Mutations in a minibinder against DNA polymerase IV

The target was bacterial DNA polymerase IV, possibly a single domain of it.

Target sequence: MTEEQDLAQIIRQAPNSRSSLPVSKLRGVPPRVRMALKARRISSCGQLLRAAGKAEWRASLAELTGIDPALLTTLVQRADMSRIRGVGAIFGMMLEDLGIRDVQTLAVQDPAELHERLRRYNQRMRLARRSPTPEEVADWIAQARQLEPLVTY

Starting binder sequence: MPSYEEVMLRVTEFLLANSTEATDEQRERFEKLRDFYKDGAGKLPELTDEDFELLLKAWDDLDAAEEAAQ

Predicted complex (target, then binder):
């Protein structure tokens, strides 16, 4: 098996490895914020989503920890998007730039339209060496459609 | 459940005992931090992002050591 196939197999076998993904693996988590979250026993994306997915609970957590509410919302959204397999850091940035910041928003996208938007965006911005394929985008959306919405506003 | 102050004291003591990466200046800040949480002595030092990175590494290492012992 190739390295790529081995990694894909490992990811598929892990019990929702995205909910156990450490918060430290999310883009843009300052060390002070990670410390504040760890003090509340929030070390994983699943824990973050459980604690702060609902808007009222997120506001309470922001008050308790002193974390900027806008930053906390961004981190919760990135934790939510981390539930989608196959979206790496760069593709995740592209989705965010196009306004697709949570699973519920991804789930309502048309696959062909989103693929074309991503392709054109990457042509302009050159963020990734390659644009995602139509099959990859369709798979992301299919995954999103099977997931429960966890983030409220 | 241990308080934030109790955890920070344990983590800071672990860091001071085990870190090879802390500079002399960082060690001075961590010694002040330890004394603050231990005895209420002095004022809470201002920590840098690098200081928090070292504390986080020490906390992760302490957690891992405690899990391995169970």
């Amino acid at each position: 098996m190739t390295e790529e196939q081995d990694l894909a197999q490992i990811i598929r076998q892990a019990p929702n490895s995205r909910s156990s993904l450490p918060v430290s693996k999310l883009r843009g988590v300052p060390p002070r914020v990670r410390m504040a979250l760890k003090a509340r026993r929030i070390s994983s994306c699943g824990q973050l989503l459980r604690a702060a997915g609902k808007a009222e609970w997120r506001a309470s957590l922001a008050e308790l920890t002193g974390i900027d509410p806008a930053l906390l919302t961004t981190l919760v959204q990135r934790a939510d998007m981390s539930r989608i397999r196959g979206v790496g850091a760069i593709f995740g940035m592209m989705l965010e730039d196009l306004g697709i910041r949570d699973v519920q928003t991804l789930a309502v996208q048309d696959p062909a339209e989103l693929h074309e938007r991503l392709r054109r965006y990457n042509q302009r911005m050159r963020l990734a060496r390659r644009s995602p394929t139509p099959e990859e985008v369709a798979d992301w959306i299919a995954q999103a459609r099977q997931l429960e919405p966890l983030v409220t506003y | 459940m241990p308080s934030y102050e109790e955890v920070m004291l344990r983590v800071t003591e672990f860091l001071l005992a085990n870190s090879t990466e802390a500079t002399d200046e960082q060690r001075e800040r961590f010694e002040k931090l330890r004394d603050f949480y231990k005895d209420g002595a002095g004022k809470l030092p201002e920590l840098t992002d690098e200081d928090f990175e070292l504390l986080l590494k020490a906390w992760d290492d302490l957690d891992a050591a405690e899990e391995a012992a169970q």

All structures and effects on binding described here were computed, not measured.

In round 1, the binder mutation Phe52Tyr was predicted to improve binding and became part of the parent sequence. On the binder's third helix, both rings lay against the target's Pro31, Arg32 and Met35. A hydroxyl may suit the polar surroundings of that arginine, but the unchanged contacts did not explain the gain.

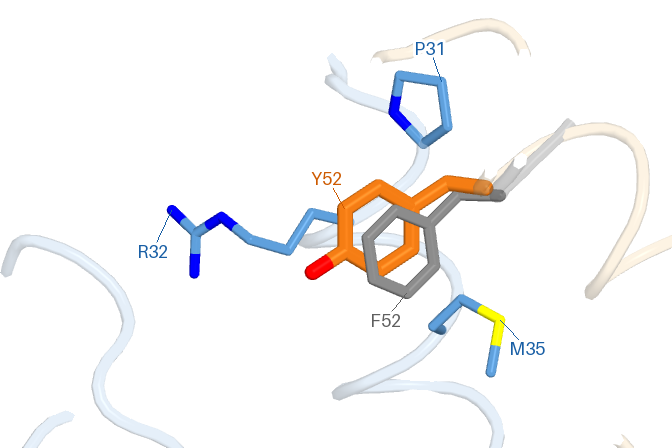
Phe52Tyr, with the old side chain in gray, the new one in orange and target residues Pro31, Arg32 and Met35 in blue. Here and below, any dashes link polar atoms that lie close in one sampled model; the text follows the consensus of the predictions, so the two can differ.

Round 2 tried Asp63Tyr, which ranked worse and was dropped. The aspartate, farther along the third helix, had grazed the target's Lys38, whereas tyrosine found no lasting partner. Removing a negative charge near the lysine probably cost some attraction.

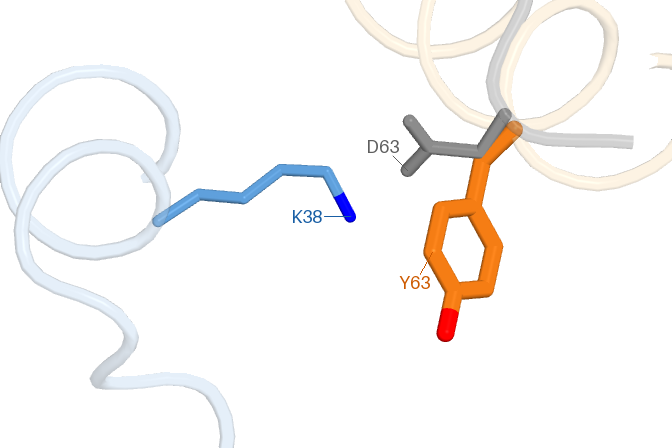
Asp63Tyr beside target Lys38.

Predicted affinity fell with Met8Gln + Glu53Phe in round 3, so neither was kept. On the first helix, Met8 had rested on the target's Met35, which the more polar glutamine only brushed. Phe53 still met the target's Pro31 but lost the glutamate's salt bridge to Arg34, which paired with the binder's Asp60 instead. Either mutation could have been responsible.

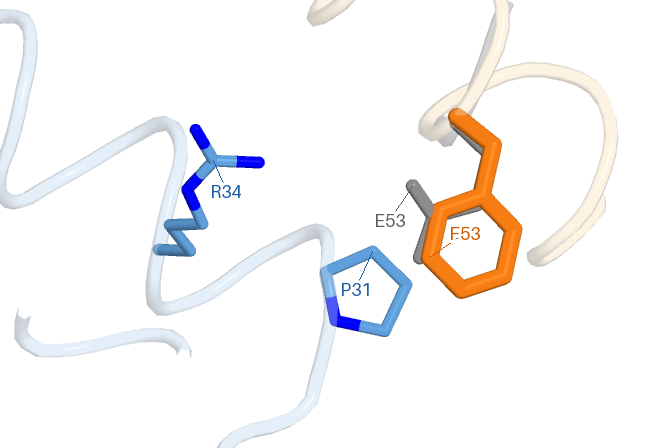
Glu53Phe with target Pro31 and Arg34.

Round 4 combined Lys43Glu + Tyr52Phe and ranked worse than the parent sequence, which stood. Binder position 43, in a loop, had no stable target contact with either side chain. Phe52 retained the tyrosine's partners, while the binder's Glu53 lost its bridge to target Arg34. Undoing round 1 plausibly contributed, though an effect of the charge reversal could not be excluded.

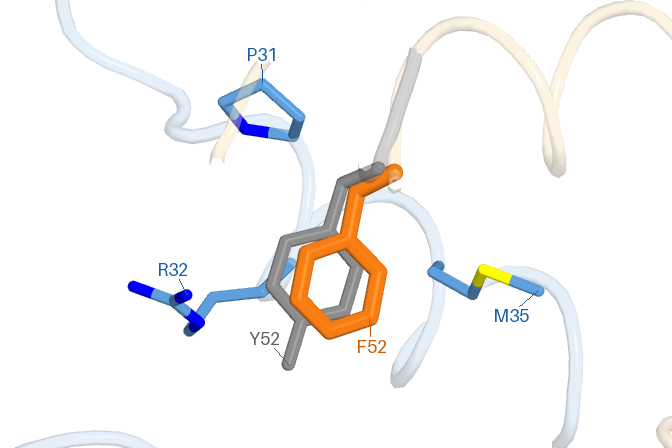
Tyr52Phe with target Pro31, Arg32 and Met35.

Glu53Phe + Trp59Glu, in round 5, was predicted to impair binding and was discarded. Trp59, on the third helix, had covered the target's Met35, Lys38 and Ala39; glutamate formed a salt bridge with the lysine and kept the methionine, but let go of the alanine. Phe53 again gave up the bridge to target Arg34. The binder's first helix gained contacts as its Leu55 left target Met35, suggesting a shifted fit whose cost could not be assigned to either mutation.

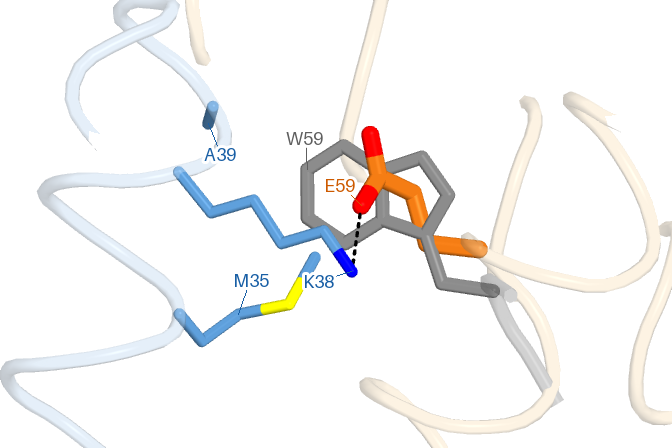
Trp59Glu with target Met35, Lys38 and Ala39.

With Asp39Asn + Asp63Glu in round 6, predicted affinity rose, and both mutations entered the parent sequence. Binder position 39, on the second helix, made no persistent target contact before or after. Glu63 formed a salt bridge with the target's Lys38, which aspartate had scarcely reached. Glutamate's extra methylene offered the likeliest explanation, although neither mutation was tested alone.

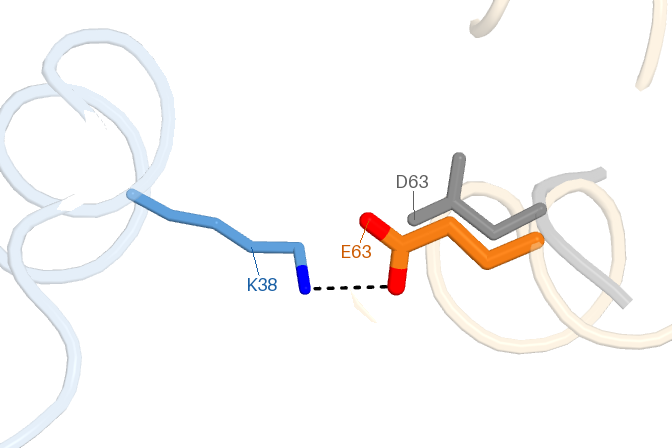
Asp63Glu beside target Lys38.

Round 7 introduced Leu56Ser, which ranked far worse and was rejected. From the third helix, leucine had spanned the target's Pro31, Arg34 and Met35. Serine hydrogen-bonded to the arginine and still met the methionine but lost the proline, and the binder's Met1 came away from target Arg41. A small polar group apparently could not replace leucine's hydrophobic bulk.

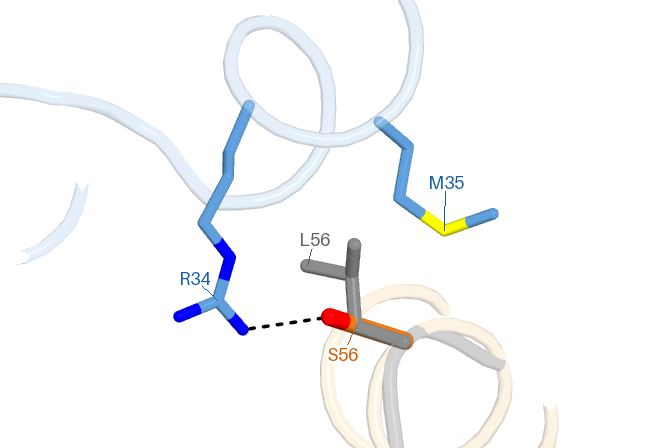
Leu56Ser with target Arg34 and Met35, the old binder superimposed on the new pose.

Tyr52Asn sharply lowered predicted affinity in round 8 and was not retained. Tyrosine had lain across the target's Pro31, Arg32 and Met35, but the variant could not be placed reliably, leaving its contacts unknown. Asparagine presumably offered too little surface to stand in for the ring.

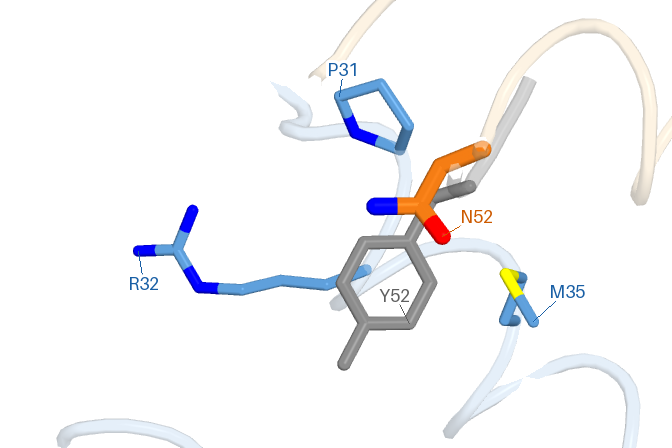
Tyr52Asn with target Pro31, Arg32 and Met35.

In round 9, Trp59Glu alone was predicted to impair binding severely, and the parent sequence stayed as it was. Glutamate touched only the target's Lys38, abandoning Met35 and Ala39. Although the binder's Val7 reached target Ala39, Leu55 lost target Met35 and Glu63 lost its bridge to target Lys38. Despite the nearby positive charge, this position appeared to need a hydrophobic face.

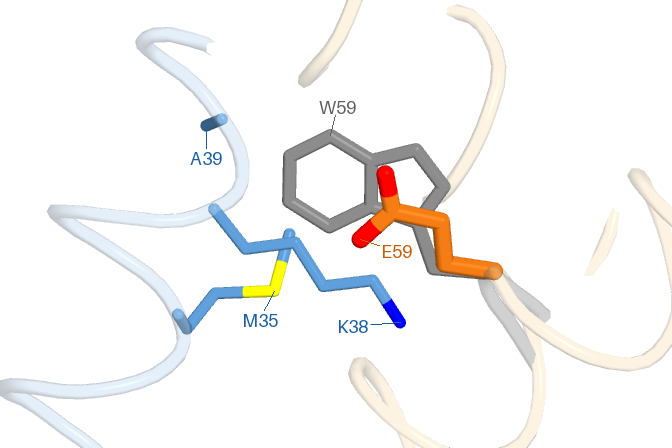
Trp59Glu beside target Met35, Lys38 and Ala39.

Round 10 tested Asp49Phe, which ranked far worse and was set aside. Aspartate, early in the third helix, had sat against the target's Pro31. No dependable binding arrangement emerged for the variant, so contacts could not explain the result; the ring's bulk and the missing charge were both possible causes.

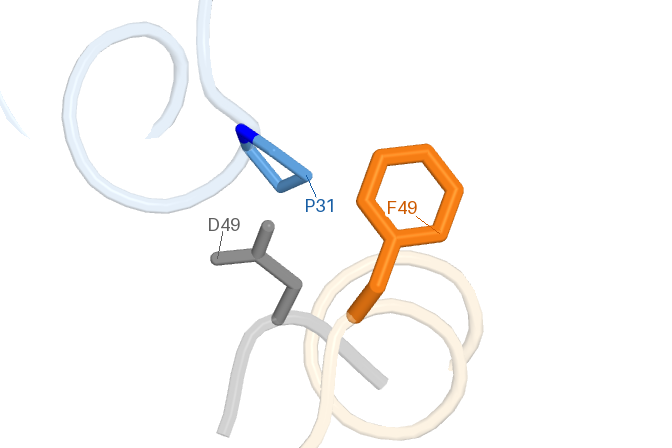
Asp49Phe beside target Pro31.

Predicted affinity fell with Tyr4Glu in round 11, and tyrosine stayed. On the first helix, glutamate preserved the contact with target Ala39 and added a salt bridge to target Arg40, while the target's Arg34 switched from the binder's Glu53 to Asp60. The new charge pair seemingly did not repay the loss of the ring, perhaps because water competes well for exposed charges.

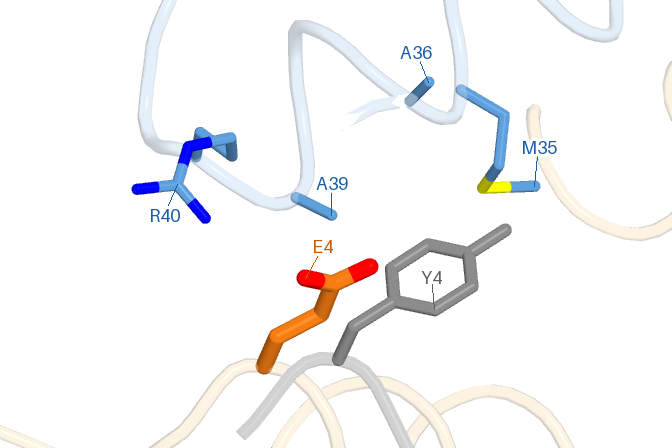
Tyr4Glu with target Met35, Ala36, Ala39 and Arg40.

Leu56Tyr ranked far worse in round 12 and was not carried forward. Where leucine had fitted against the target's Pro31, Arg34 and Met35, the variant's placement was too uncertain to interpret. The larger, rigid ring may not have fitted the same space.

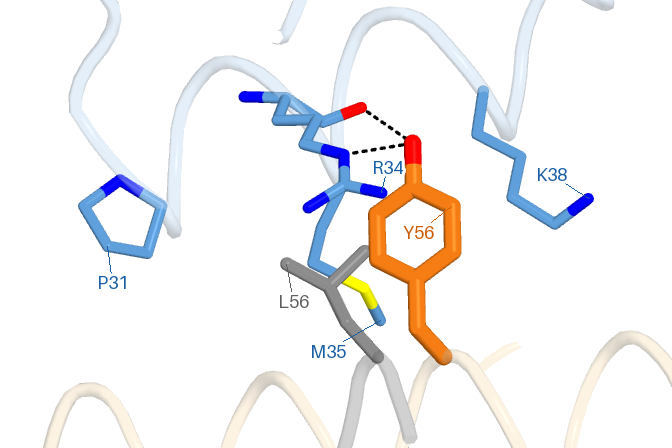
Leu56Tyr with target Pro31, Arg34, Met35 and Lys38.

Round 13, Val11Leu, left predicted affinity essentially unchanged, and the parent sequence kept valine. This first-helix position went from having no consistent partner to skimming the target's Met35, apparently too marginal a contact to matter.

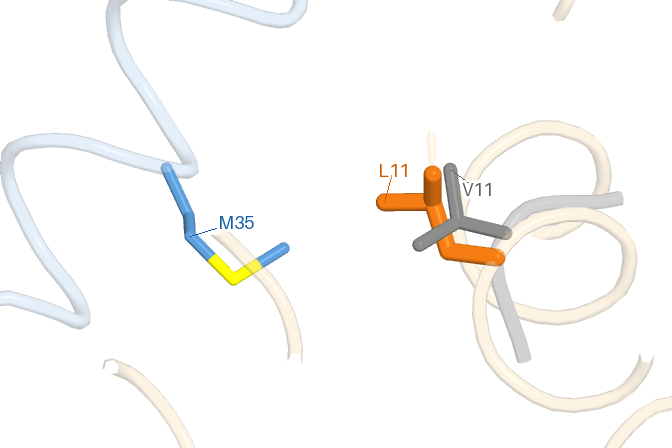
Val11Leu beside target Met35.

In round 14, Trp59Phe was predicted to improve binding and joined the parent sequence. Phenylalanine covered the target's Met35, Lys38 and Ala39, as tryptophan had. The binder's Tyr4 gained target Arg40 and Val7 gained target Ala39, though Glu53 lost its bridge to target Arg34. The smaller ring may have let the first helix settle closer while preserving the hydrophobic cover that glutamate had lacked.

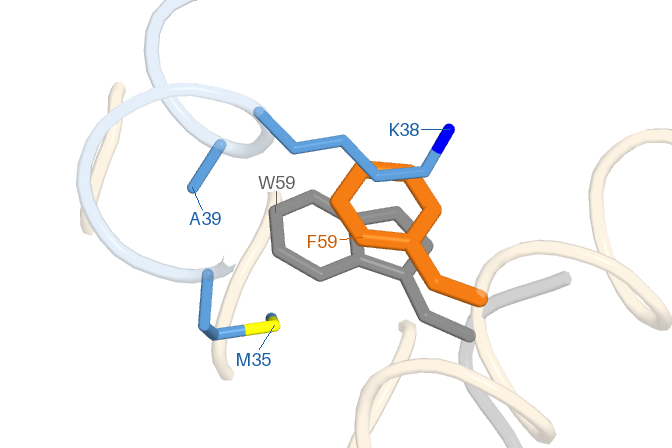
Trp59Phe with target Met35, Lys38 and Ala39.

Round 15 repeated Leu56Tyr on the new parent sequence; predicted affinity fell steeply, and leucine remained. Tyrosine lay against the target's Arg34, Met35 and Lys38 but no longer Pro31, and contacts near the binder's amino terminus rearranged. Serine had also lost the proline, suggesting that leucine's shape mattered for reaching it.

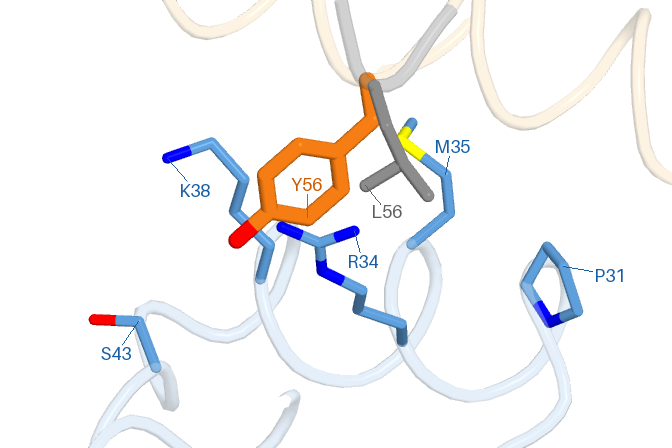
Leu56Tyr with target Pro31, Arg34, Met35, Lys38 and Ser43.

Val7Phe + Leu55Ile ranked far worse in round 16, and both were dropped. Val7 had touched the target's Ala39, and Leu55 its Met35, but the variant yielded no trustworthy complex. A bulky ring could have crowded the interface, or beta-branched isoleucine could have disturbed the third helix; the round did not separate these possibilities.

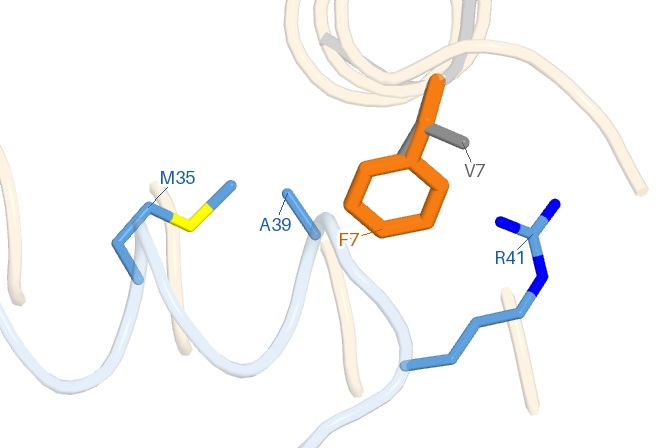
Val7Phe with target Met35, Ala39 and Arg41, the variant superimposed on the earlier design's pose.

Asp60Ser made little difference to predicted binding in round 17 and was not adopted. On the third helix, aspartate had bridged to the target's Arg34 and Lys38, whereas serine only grazed the lysine. The binder's Glu53 resumed its bridge to that arginine, which may have offset the loss.

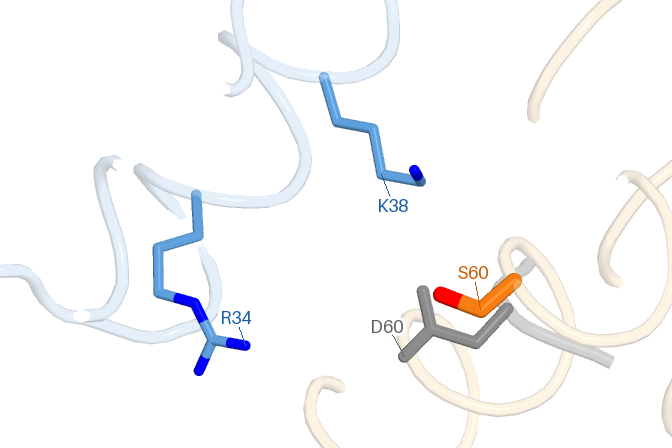
Asp60Ser with target Arg34 and Lys38.

Round 18 brought Asp49Leu, which was predicted to impair binding greatly and was rejected. Leucine still touched the target's Pro31, but the binder's Glu53 lost that contact, Tyr4 moved from target Arg40 to Ala36, and Met1 picked up target Arg40. Together with round 10, this suggested a need for a small or acidic residue here. Aspartate can stabilize the beginning of a helix, though the contacts did not establish that role.

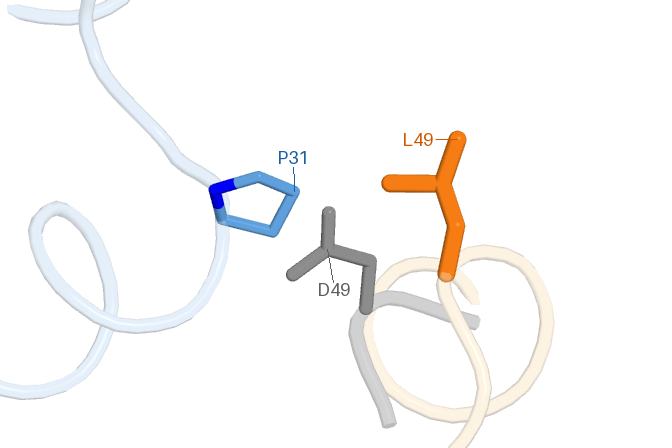
Asp49Leu beside target Pro31.

The best design overall carried Asp39Asn + Phe52Tyr + Trp59Phe + Asp63Glu. It ranked far better than the starting binder, and its interface was predicted with confidence.

Final binder sequence: MPSYEEVMLRVTEFLLANSTEATDEQRERFEKLRDFYKNGAGKLPELTDEDYELLLKAFDDLEAAEEAAQ

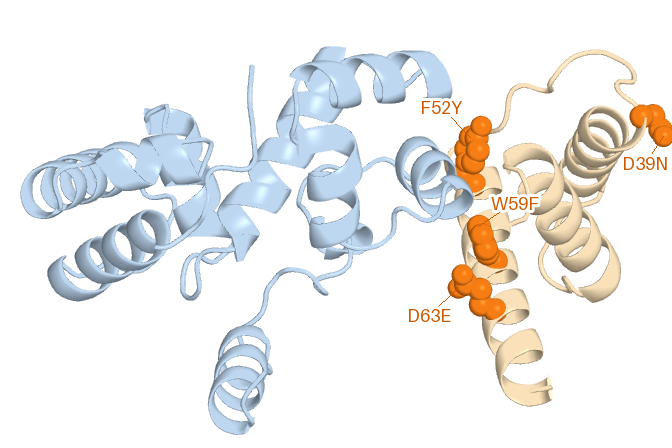
The whole final complex, with the target in pale blue, the binder in pale orange and side chains that differ from the start as orange spheres.

The predictions favored a binder whose third helix covered the target's helical stretch from Pro31 to Ala39, centered on Met35, with closely fitted hydrophobic side chains. Binder positions 52, 56 and 59 carried this interface. Position 52 called for an aromatic ring, with tyrosine ahead of phenylalanine; position 56 for leucine over either serine or tyrosine; and position 59 for a ring, with phenylalanine ahead of tryptophan. The binder's Tyr4, Val7, Met8 and Leu55 supplied supporting contacts, although only Tyr4 was mutated on its own.

Around that core, the predictions favored keeping the binder's Asp49 and placing glutamate at position 63, within reach of target Lys38, with the caveat that Glu63 arrived together with Asn39. The binder's Glu53 and Asp60 appeared able to trade the bridge to target Arg34, and position 60 tolerated serine. The mutations to avoid were large hydrophobic residues at binder position 49 and small polar or acidic replacements for the side chains at 4, 52, 56 and 59, which lowered predicted affinity even when a new hydrogen bond or salt bridge formed.